# Editing a minibinder against a phosphotransferase protein

The target is a putative phosphoenolpyruvate-dependent phosphotransferase system unit from Acholeplasmataceae.

Target sequence: MKNDLISKDTIFLDLVVKTKDELFLMMSEELFKLNKIESKEAFYESLKQRESIITTGIGDGIGIPHAKDKTVYHPFVAFIKIENGIEYEALDKKKVDLVFMLAVSENSERLHLEILANLSRHLLNEGFIKRLRNSSTVEETYEVLKEIESEVNFKK

Starting binder: MSKKEEEKIKKKIKKELEKLEKLIEEYASKIKDEEEKELVRKYIHVDHFYTLDELKDEPDVDYKKVLKWVKLLKKQMKKKLKKQN

Predicted complex (target, then binder):
Amino acid sequence: MKNDLISKDTIFLDLVVKTKDELFLMMSEELFKLNKIESKEAFYESLKQRESIITTGIGDGIGIPHAKDKTVYHPFVAFIKIENGIEYEALDKKKVDLVFMLAVSENSERLHLEILANLSRHLLNEGFIKRLRNSSTVEETYEVLKEIESEVNFKK
Amino acid sequence: MSKKEEEKIKKKIKKELEKLEKLIEEYASKIKDEEEKELVRKYIHVDHFYTLDELKDEPDVDYKKVLKWVKLLKKQMKKKLKKQN
Repeated sequence: MKNDLISKDTIFLDLVVKTKDELFLMMSEELFKLNKIESKEAFYESLKQRESIITTGIGDGIGIPHAKDKTVYHPFVAFIKIENGIEYEALDKKKVDLVFMLAVSENSERLHLEILANLSRHLLNEGFIKRLRNSSTVEETYEVLKEIESEVNFKK
Repeated sequence: MSKKEEEKIKKKIKKELEKLEKLIEEYASKIKDEEEKELVRKYIHVDHFYTLDELKDEPDVDYKKVLKWVKLLKKQMKKKLKKQN
């Protein structure tokens, strides 16, 4: 569904980028092309602003960059696998190769926190992470990622 | 992990979260811009670790990893406080 939190068109397997900034720029361009955001420049700056407070590289190769920006049409989580990983200044100093990019509009703070809570809970599950790392198709990846969306709906 | 070991780790997590919260507030208190201050107070990891009661009966949560992440966040906040001074 075009307006679902998890969509197949925002699953990027085998992405090749060399830096965190390249990741943010490339994804802002792609999300703009997919009509998920109104302004790639505003989205990119929002990602950078959040990242500047404290790294979103939470450890174990996982990054959770996120933006709260009025130009986001509908909330979404984009999933990105980065070939060979990138330097991310992560908390544990390891490269990041598994990225969950969360976007919400400025007026969605409660939903933003609910999505992040459910995402964070799944990221603590080693089985969930292992299935995502072992997934090789968009279809397989999508089915695993949908668990995040189901848990949000269930907790309400 | 035994239920007794799990309860000990949860107590450690709670204590570390309290320490992290104090560091975040100390750092935030020096920020003049209210939007930036609010964002610092709502660091994604800290806000969500306050819902530890939601996680207490979840069988798949790796509480050792939670403790590790909280300690890493605490270390990062200490570093940011040093640079702020």

All structures and binding effects here are computed rather than measured, so they may be mistaken.

## E38D and L73F

Binder E38 sits near the like-charged target E109, and binder L73 rests on target L91. True or false: this mutant is predicted to outperform the starting design?

Result: False, they roughly tie. D38 keeps the charge mismatch, while F73 reaches target I54 as well as L91, so a larger hydrophobe seems tolerated. Only improvements carry forward, so the start remains the running best.

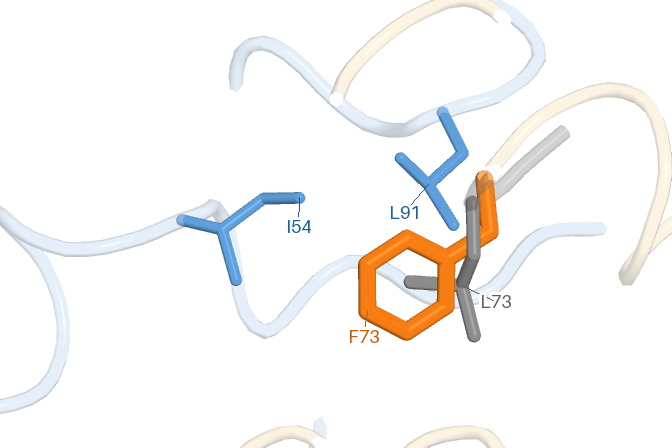
L73F beside target I54 and L91, with the old side chain gray, the new one orange and target residues blue. These views use one predicted model apiece and draw its polar contacts as dashes; the text counts only contacts that most of the models share.

## K65R and L73D

Binder K65 forms salt bridges with target D60 and E126 and touches L124; binder L73 meets target L91. Should we expect binding to stay intact or change?

Result: Change, for the worse. The mutant cannot be placed reliably. A charge beside hydrophobic target L91 is a plausible cause, though K65R may contribute.

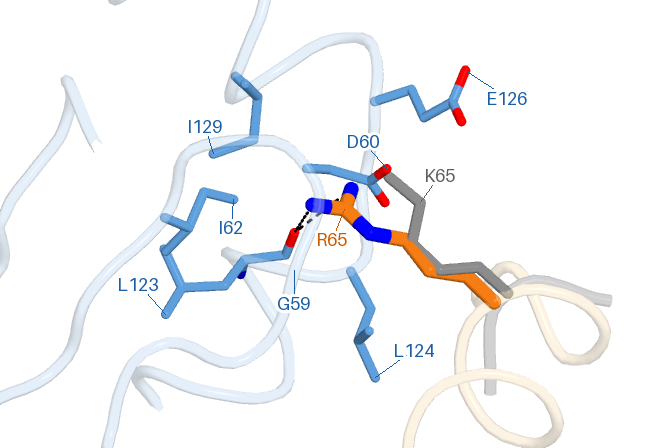
K65R with nearby target residues, including D60, L124 and E126.

## V40T and K80R

Binder V40 leans on target I53, whose backbone accepts a hydrogen bond from binder K80. Do these edits affect predicted binding?

Result: Apparently not. In a shifted pose, T40 only grazes target I53, while R80 bonds to the target backbone at S52 and I53. Gains and losses may cancel.

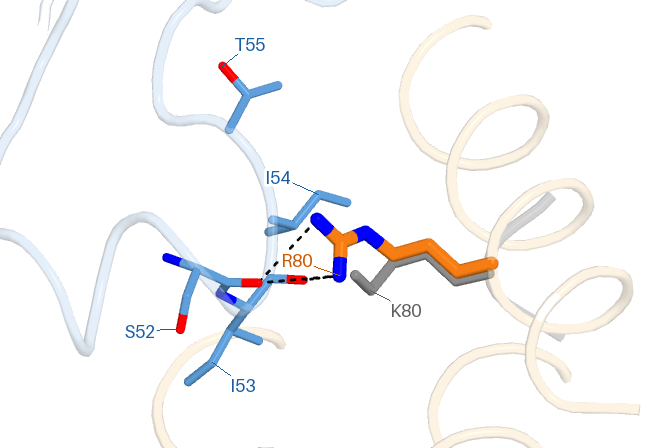
K80R beside target S52, I53, I54 and T55.

## H45S and L55H

Binder H45 has no stable target contact, and binder L55 lies against target R121. Is modelled binding better or worse than in the running best?

Result: Neither, it looks about equal. S45 stays off the target and H55 still meets target R121, which may be why little changes.

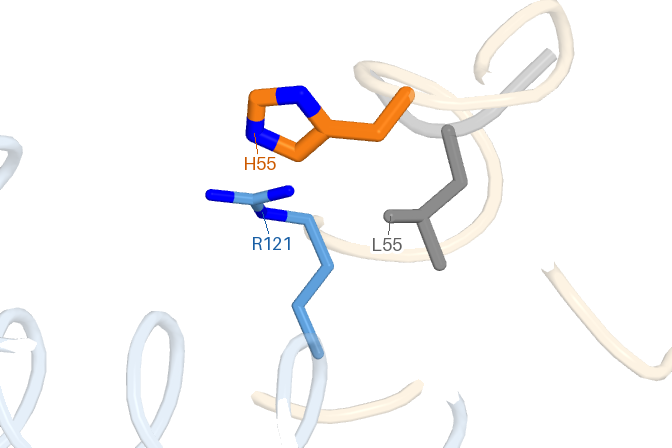
L55H beside target R121.

## E36R and Y50Q

Neither E36 nor Y50 of the binder steadily touches the target. What is the predicted impact on binding strength?

Result: It increases, and both edits enter the running best. R36 merely brushes target I53, and Q50 target L113. However, the pose shifts: binder D47 gains a salt bridge with target R50, and binder I44 settles on target I54. The benefit may come from this reseating, and neither edit can be credited alone.

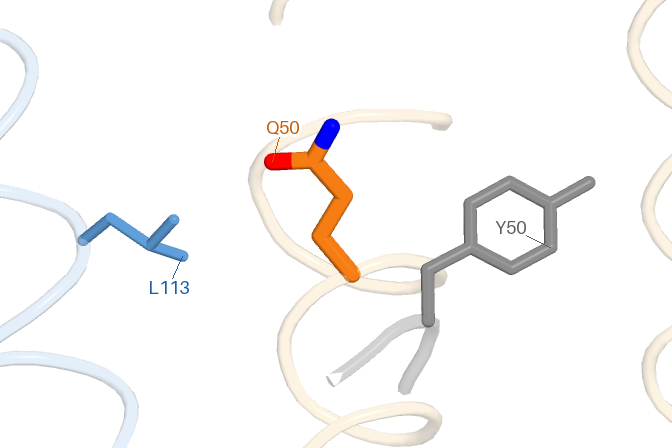
Y50Q near target L113, with the old binder laid onto the new pose.

## V40P and V66E

Binder V40 rests on target I53, and binder V66 skims target L124. True or false: this mutant is predicted to beat the running best?

Result: False, it falls far short, and no trustworthy pose emerges. Proline probably disrupts the binder's second helix, and glutamate may fit poorly beside a leucine.

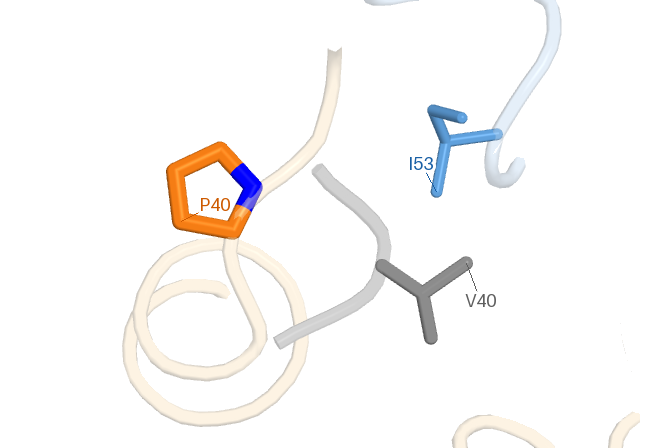
V40P near target I53, with the mutant laid onto the earlier pose.

## E54M and L55R

Binder E54 lightly touches target L113 and A117, while binder L55 contacts target R121. Should we expect binding to hold or change?

Result: Change, for the worse. The pose moves, neither new side chain holds a contact, and binder K42 loses its salt bridge to target E109. Repulsion between R55 and target R121 would explain why the usually neutral histidine was better tolerated.

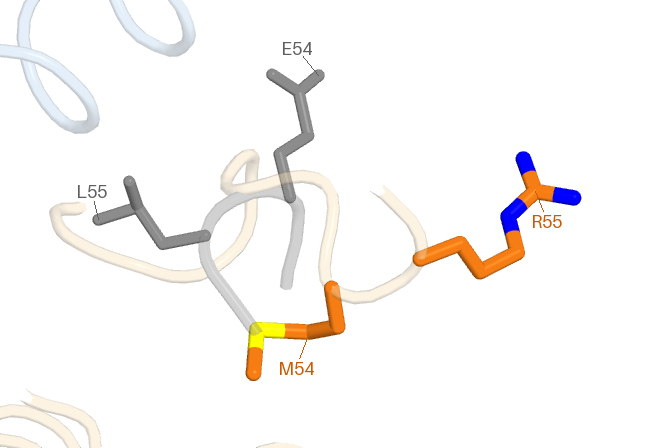
L55R and E54M, with the old binder laid onto the new pose.

## Q50M and L72M

Binder Q50 grazes target L113, and binder L72 nestles against target L91 and D92. Do two methionines affect predicted binding?

Result: They seem to: it weakens sharply. M72 keeps the same partners, M50 brushes target L113 and A117, and binder K68 loses its salt bridge to target D60. Leucine's shape may matter, but the contacts hardly explain so large a drop.

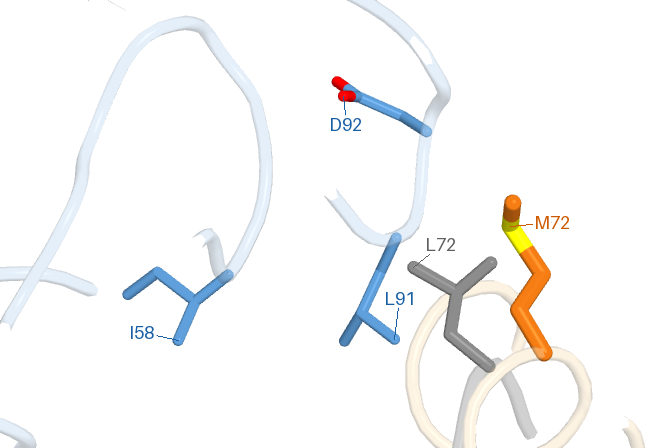
L72M beside target I58, L91 and D92.

## K65S and Q76E

Binder K65 touches target L124 and pairs with E126; binder Q76 lies on target I54 and L91. Is predicted binding better or worse?

Result: Neither, it is about level. S65 retains only target L124, and E76 keeps both neighbors. The salt bridge to target E126 looks dispensable.

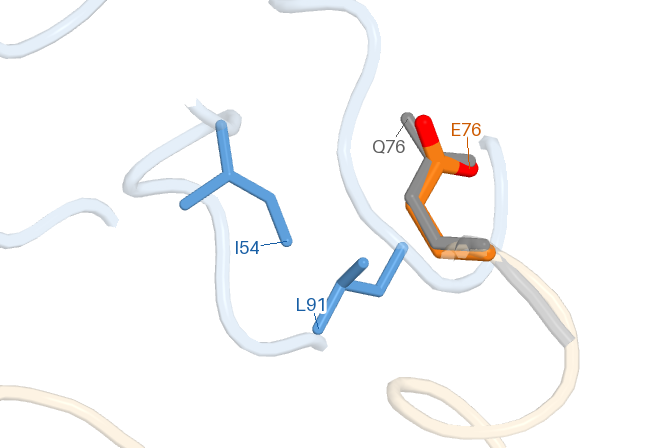
Q76E beside target I54 and L91.

## V46G and Q76K

Binder V46 just reaches target L113, while binder Q76 contacts target I54 and L91. What happens to computed binding strength?

Result: It increases, and both edits join the running best. G46 and K76 keep the old contacts, while binder L73 gains target I54 and binder K42 meets target K68. Subtly better packing is possible, but the cause is unclear.

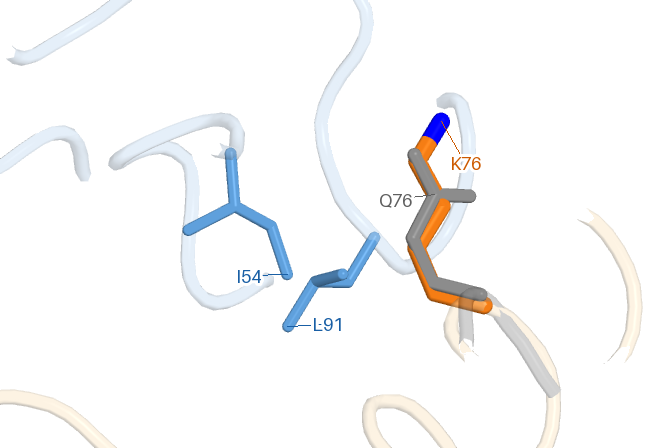
Q76K beside target I54 and L91.

## Y43E and M77I

Binder Y43 lies against target R50, I53 and K68, and binder M77 skims target I54. True or false: this mutant is expected to outperform the running best?

Result: False, it does far worse. E43 forms salt bridges with target R50 and K68, yet binder K80 loses its bond to the target backbone. The new charge pairs may not repay the loss of an aromatic ring, although M77I could also cost something.

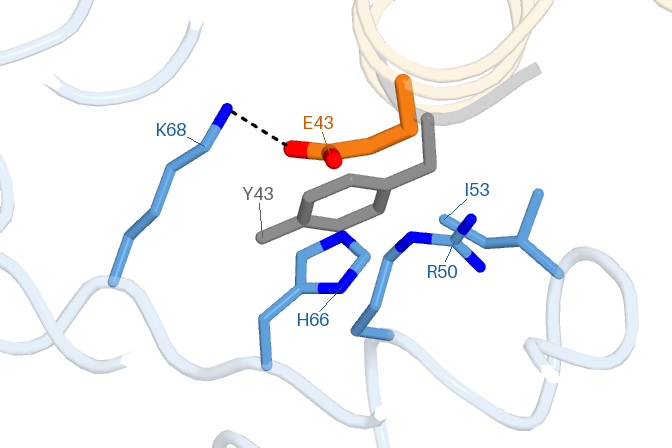
Y43E among target R50, I53, H66 and K68.

## D47P and K80L

Binder D47 pairs with target R50, hydrogen-bonds to H66 and H112, and touches L116. Binder K80 bonds to the backbone of target I53 and touches I54. Should we expect binding to stay intact?

Result: No, it changes greatly for the worse. P47 keeps only target L116, and L80 makes glancing contacts. Proline erases a polar network and probably strains the helix too.

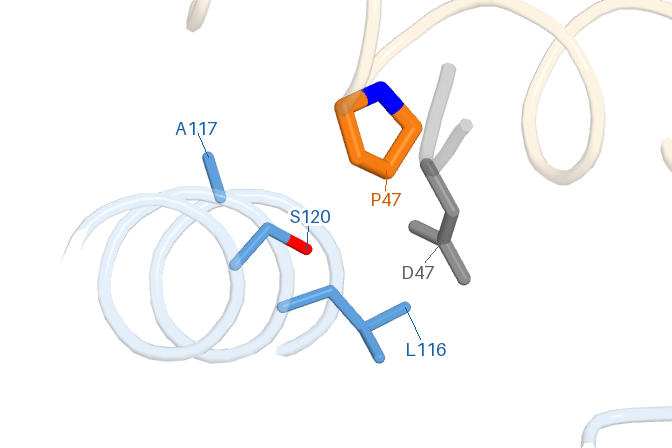
D47P near target L116, A117 and S120, with the old binder laid onto the new pose.

## L72P and L73Y

Binder L72 sits on target L91 and D92, and binder L73 on target I54. Do these edits affect modelled binding?

Result: They appear to: it weakens greatly. P72 loses target D92, while Y73 touches target I54 and L91. Since phenylalanine was tolerated at 73, proline distorting the third helix is the likelier cause.

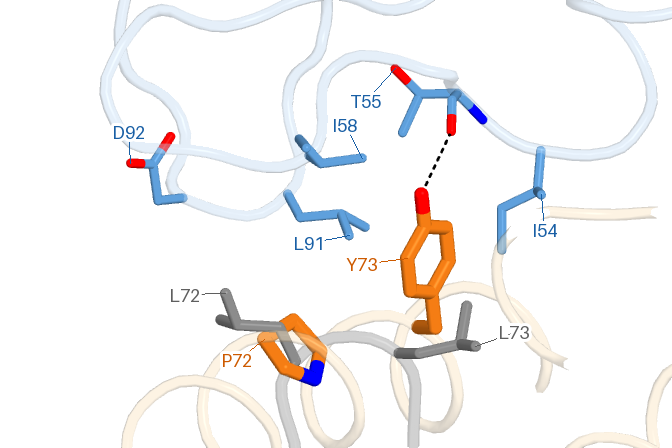
L73Y and L72P near target I54, T55, I58, L91 and D92.

## I44V and L72I

Binder I44 contacts target I53 and I54, and binder L72 contacts target L91 and D92. Is predicted binding better or worse?

Result: Far worse, with no dependable pose. Both edits stay hydrophobic, which suggests that exact size or branching matters at one or both sites.

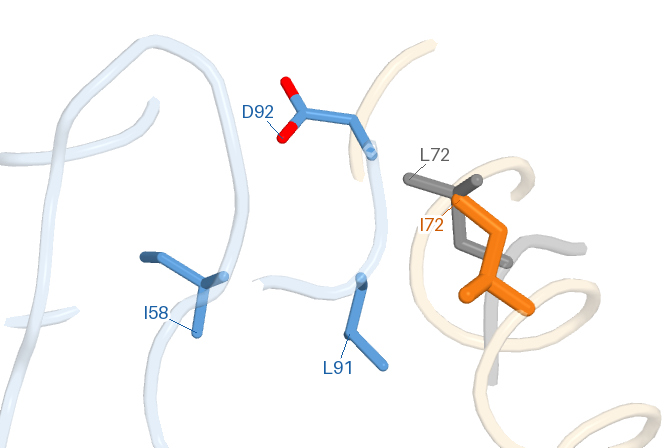
L72I with target I58, L91 and D92.

## E54I and K80L

Binder E54 brushes target A117, while binder K80 bonds to the backbone of target I53 and rests on target I54. What is the impact on predicted binding strength?

Result: It increases, and both edits are kept in the running best. Binder I54 now presses against target L113 and A117, and L80 has no lasting contact. Covering that hydrophobic patch plausibly drives the gain, though the edits are not tested separately. K80L's presence here also points to D47P as the earlier problem.

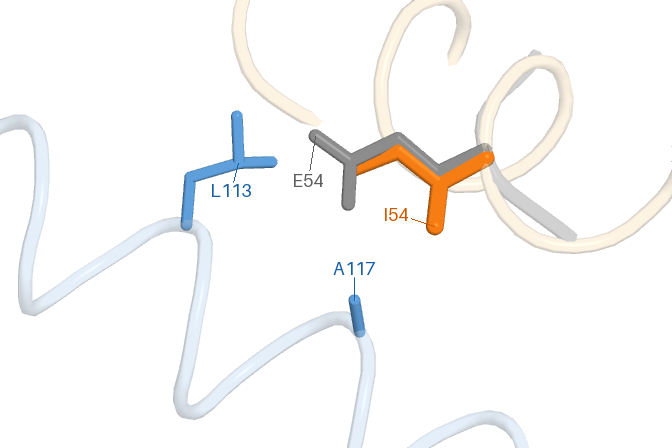
E54I beside target L113 and A117.

## D62M and L73S

Binder D62, in a loop, grazes target L124, and binder L73 covers target I54 and L91. True or false: this mutant is predicted to beat the running best?

Result: False, it trails badly. M62 meets target E126, S73 scarcely reaches target L91, and binder D47 loses its bonds to target R50 and H66. Serine is probably too small and polar for this patch.

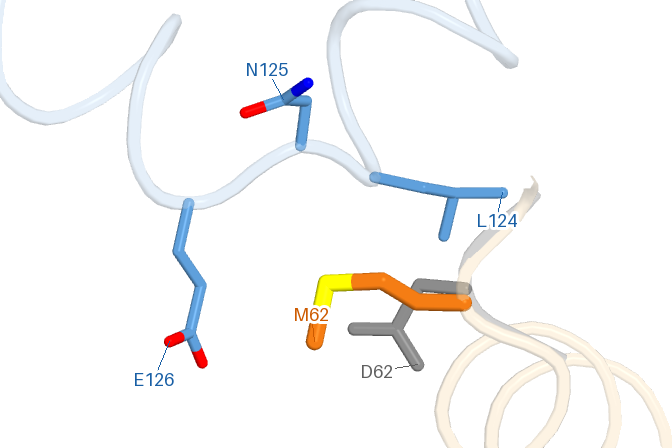
D62M near target L124, N125 and E126.

## What this target wants

The best design carries E36R, V46G, Y50Q, E54I, Q76K and K80L, and is predicted to bind far better than the start.

Final binder: MSKKEEEKIKKKIKKELEKLEKLIEEYASKIKDEERKELVRKYIHGDHFQTLDILKDEPDVDYKKVLKWVKLLKKKMKKLLKKQN

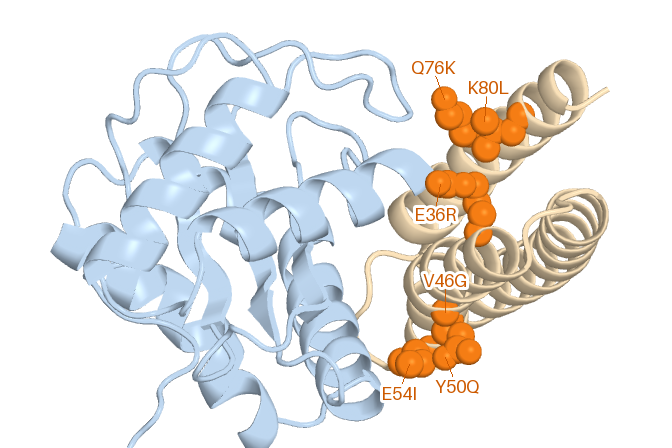
The final complex, with the target pale blue, the binder pale orange and changed side chains as orange spheres.

The predictions favor hydrophobic packing from two binder helices. On the second helix, L39, Y43 and I44 gather around target I53, an isoleucine at 54 covers target L113 and A117, and an uncharged residue at 55 meets target R121. On the third, W69 lies against target I58 and L124, while leucine at 72, a large hydrophobe at 73 and lysine at 76 surround target L91.

They also favor keeping binder D47, whose carboxylate engages target R50, H66, K68 and H112. The salt bridge from binder K65 and the hydrogen bond from binder K80 appear expendable.

Because the edits come in pairs, single-position lessons are tentative. Still, the predictions argue against proline in the binder's helices, small polar residues at 73, arginine at 55, glutamate at 43, and even conservative replacements for L72.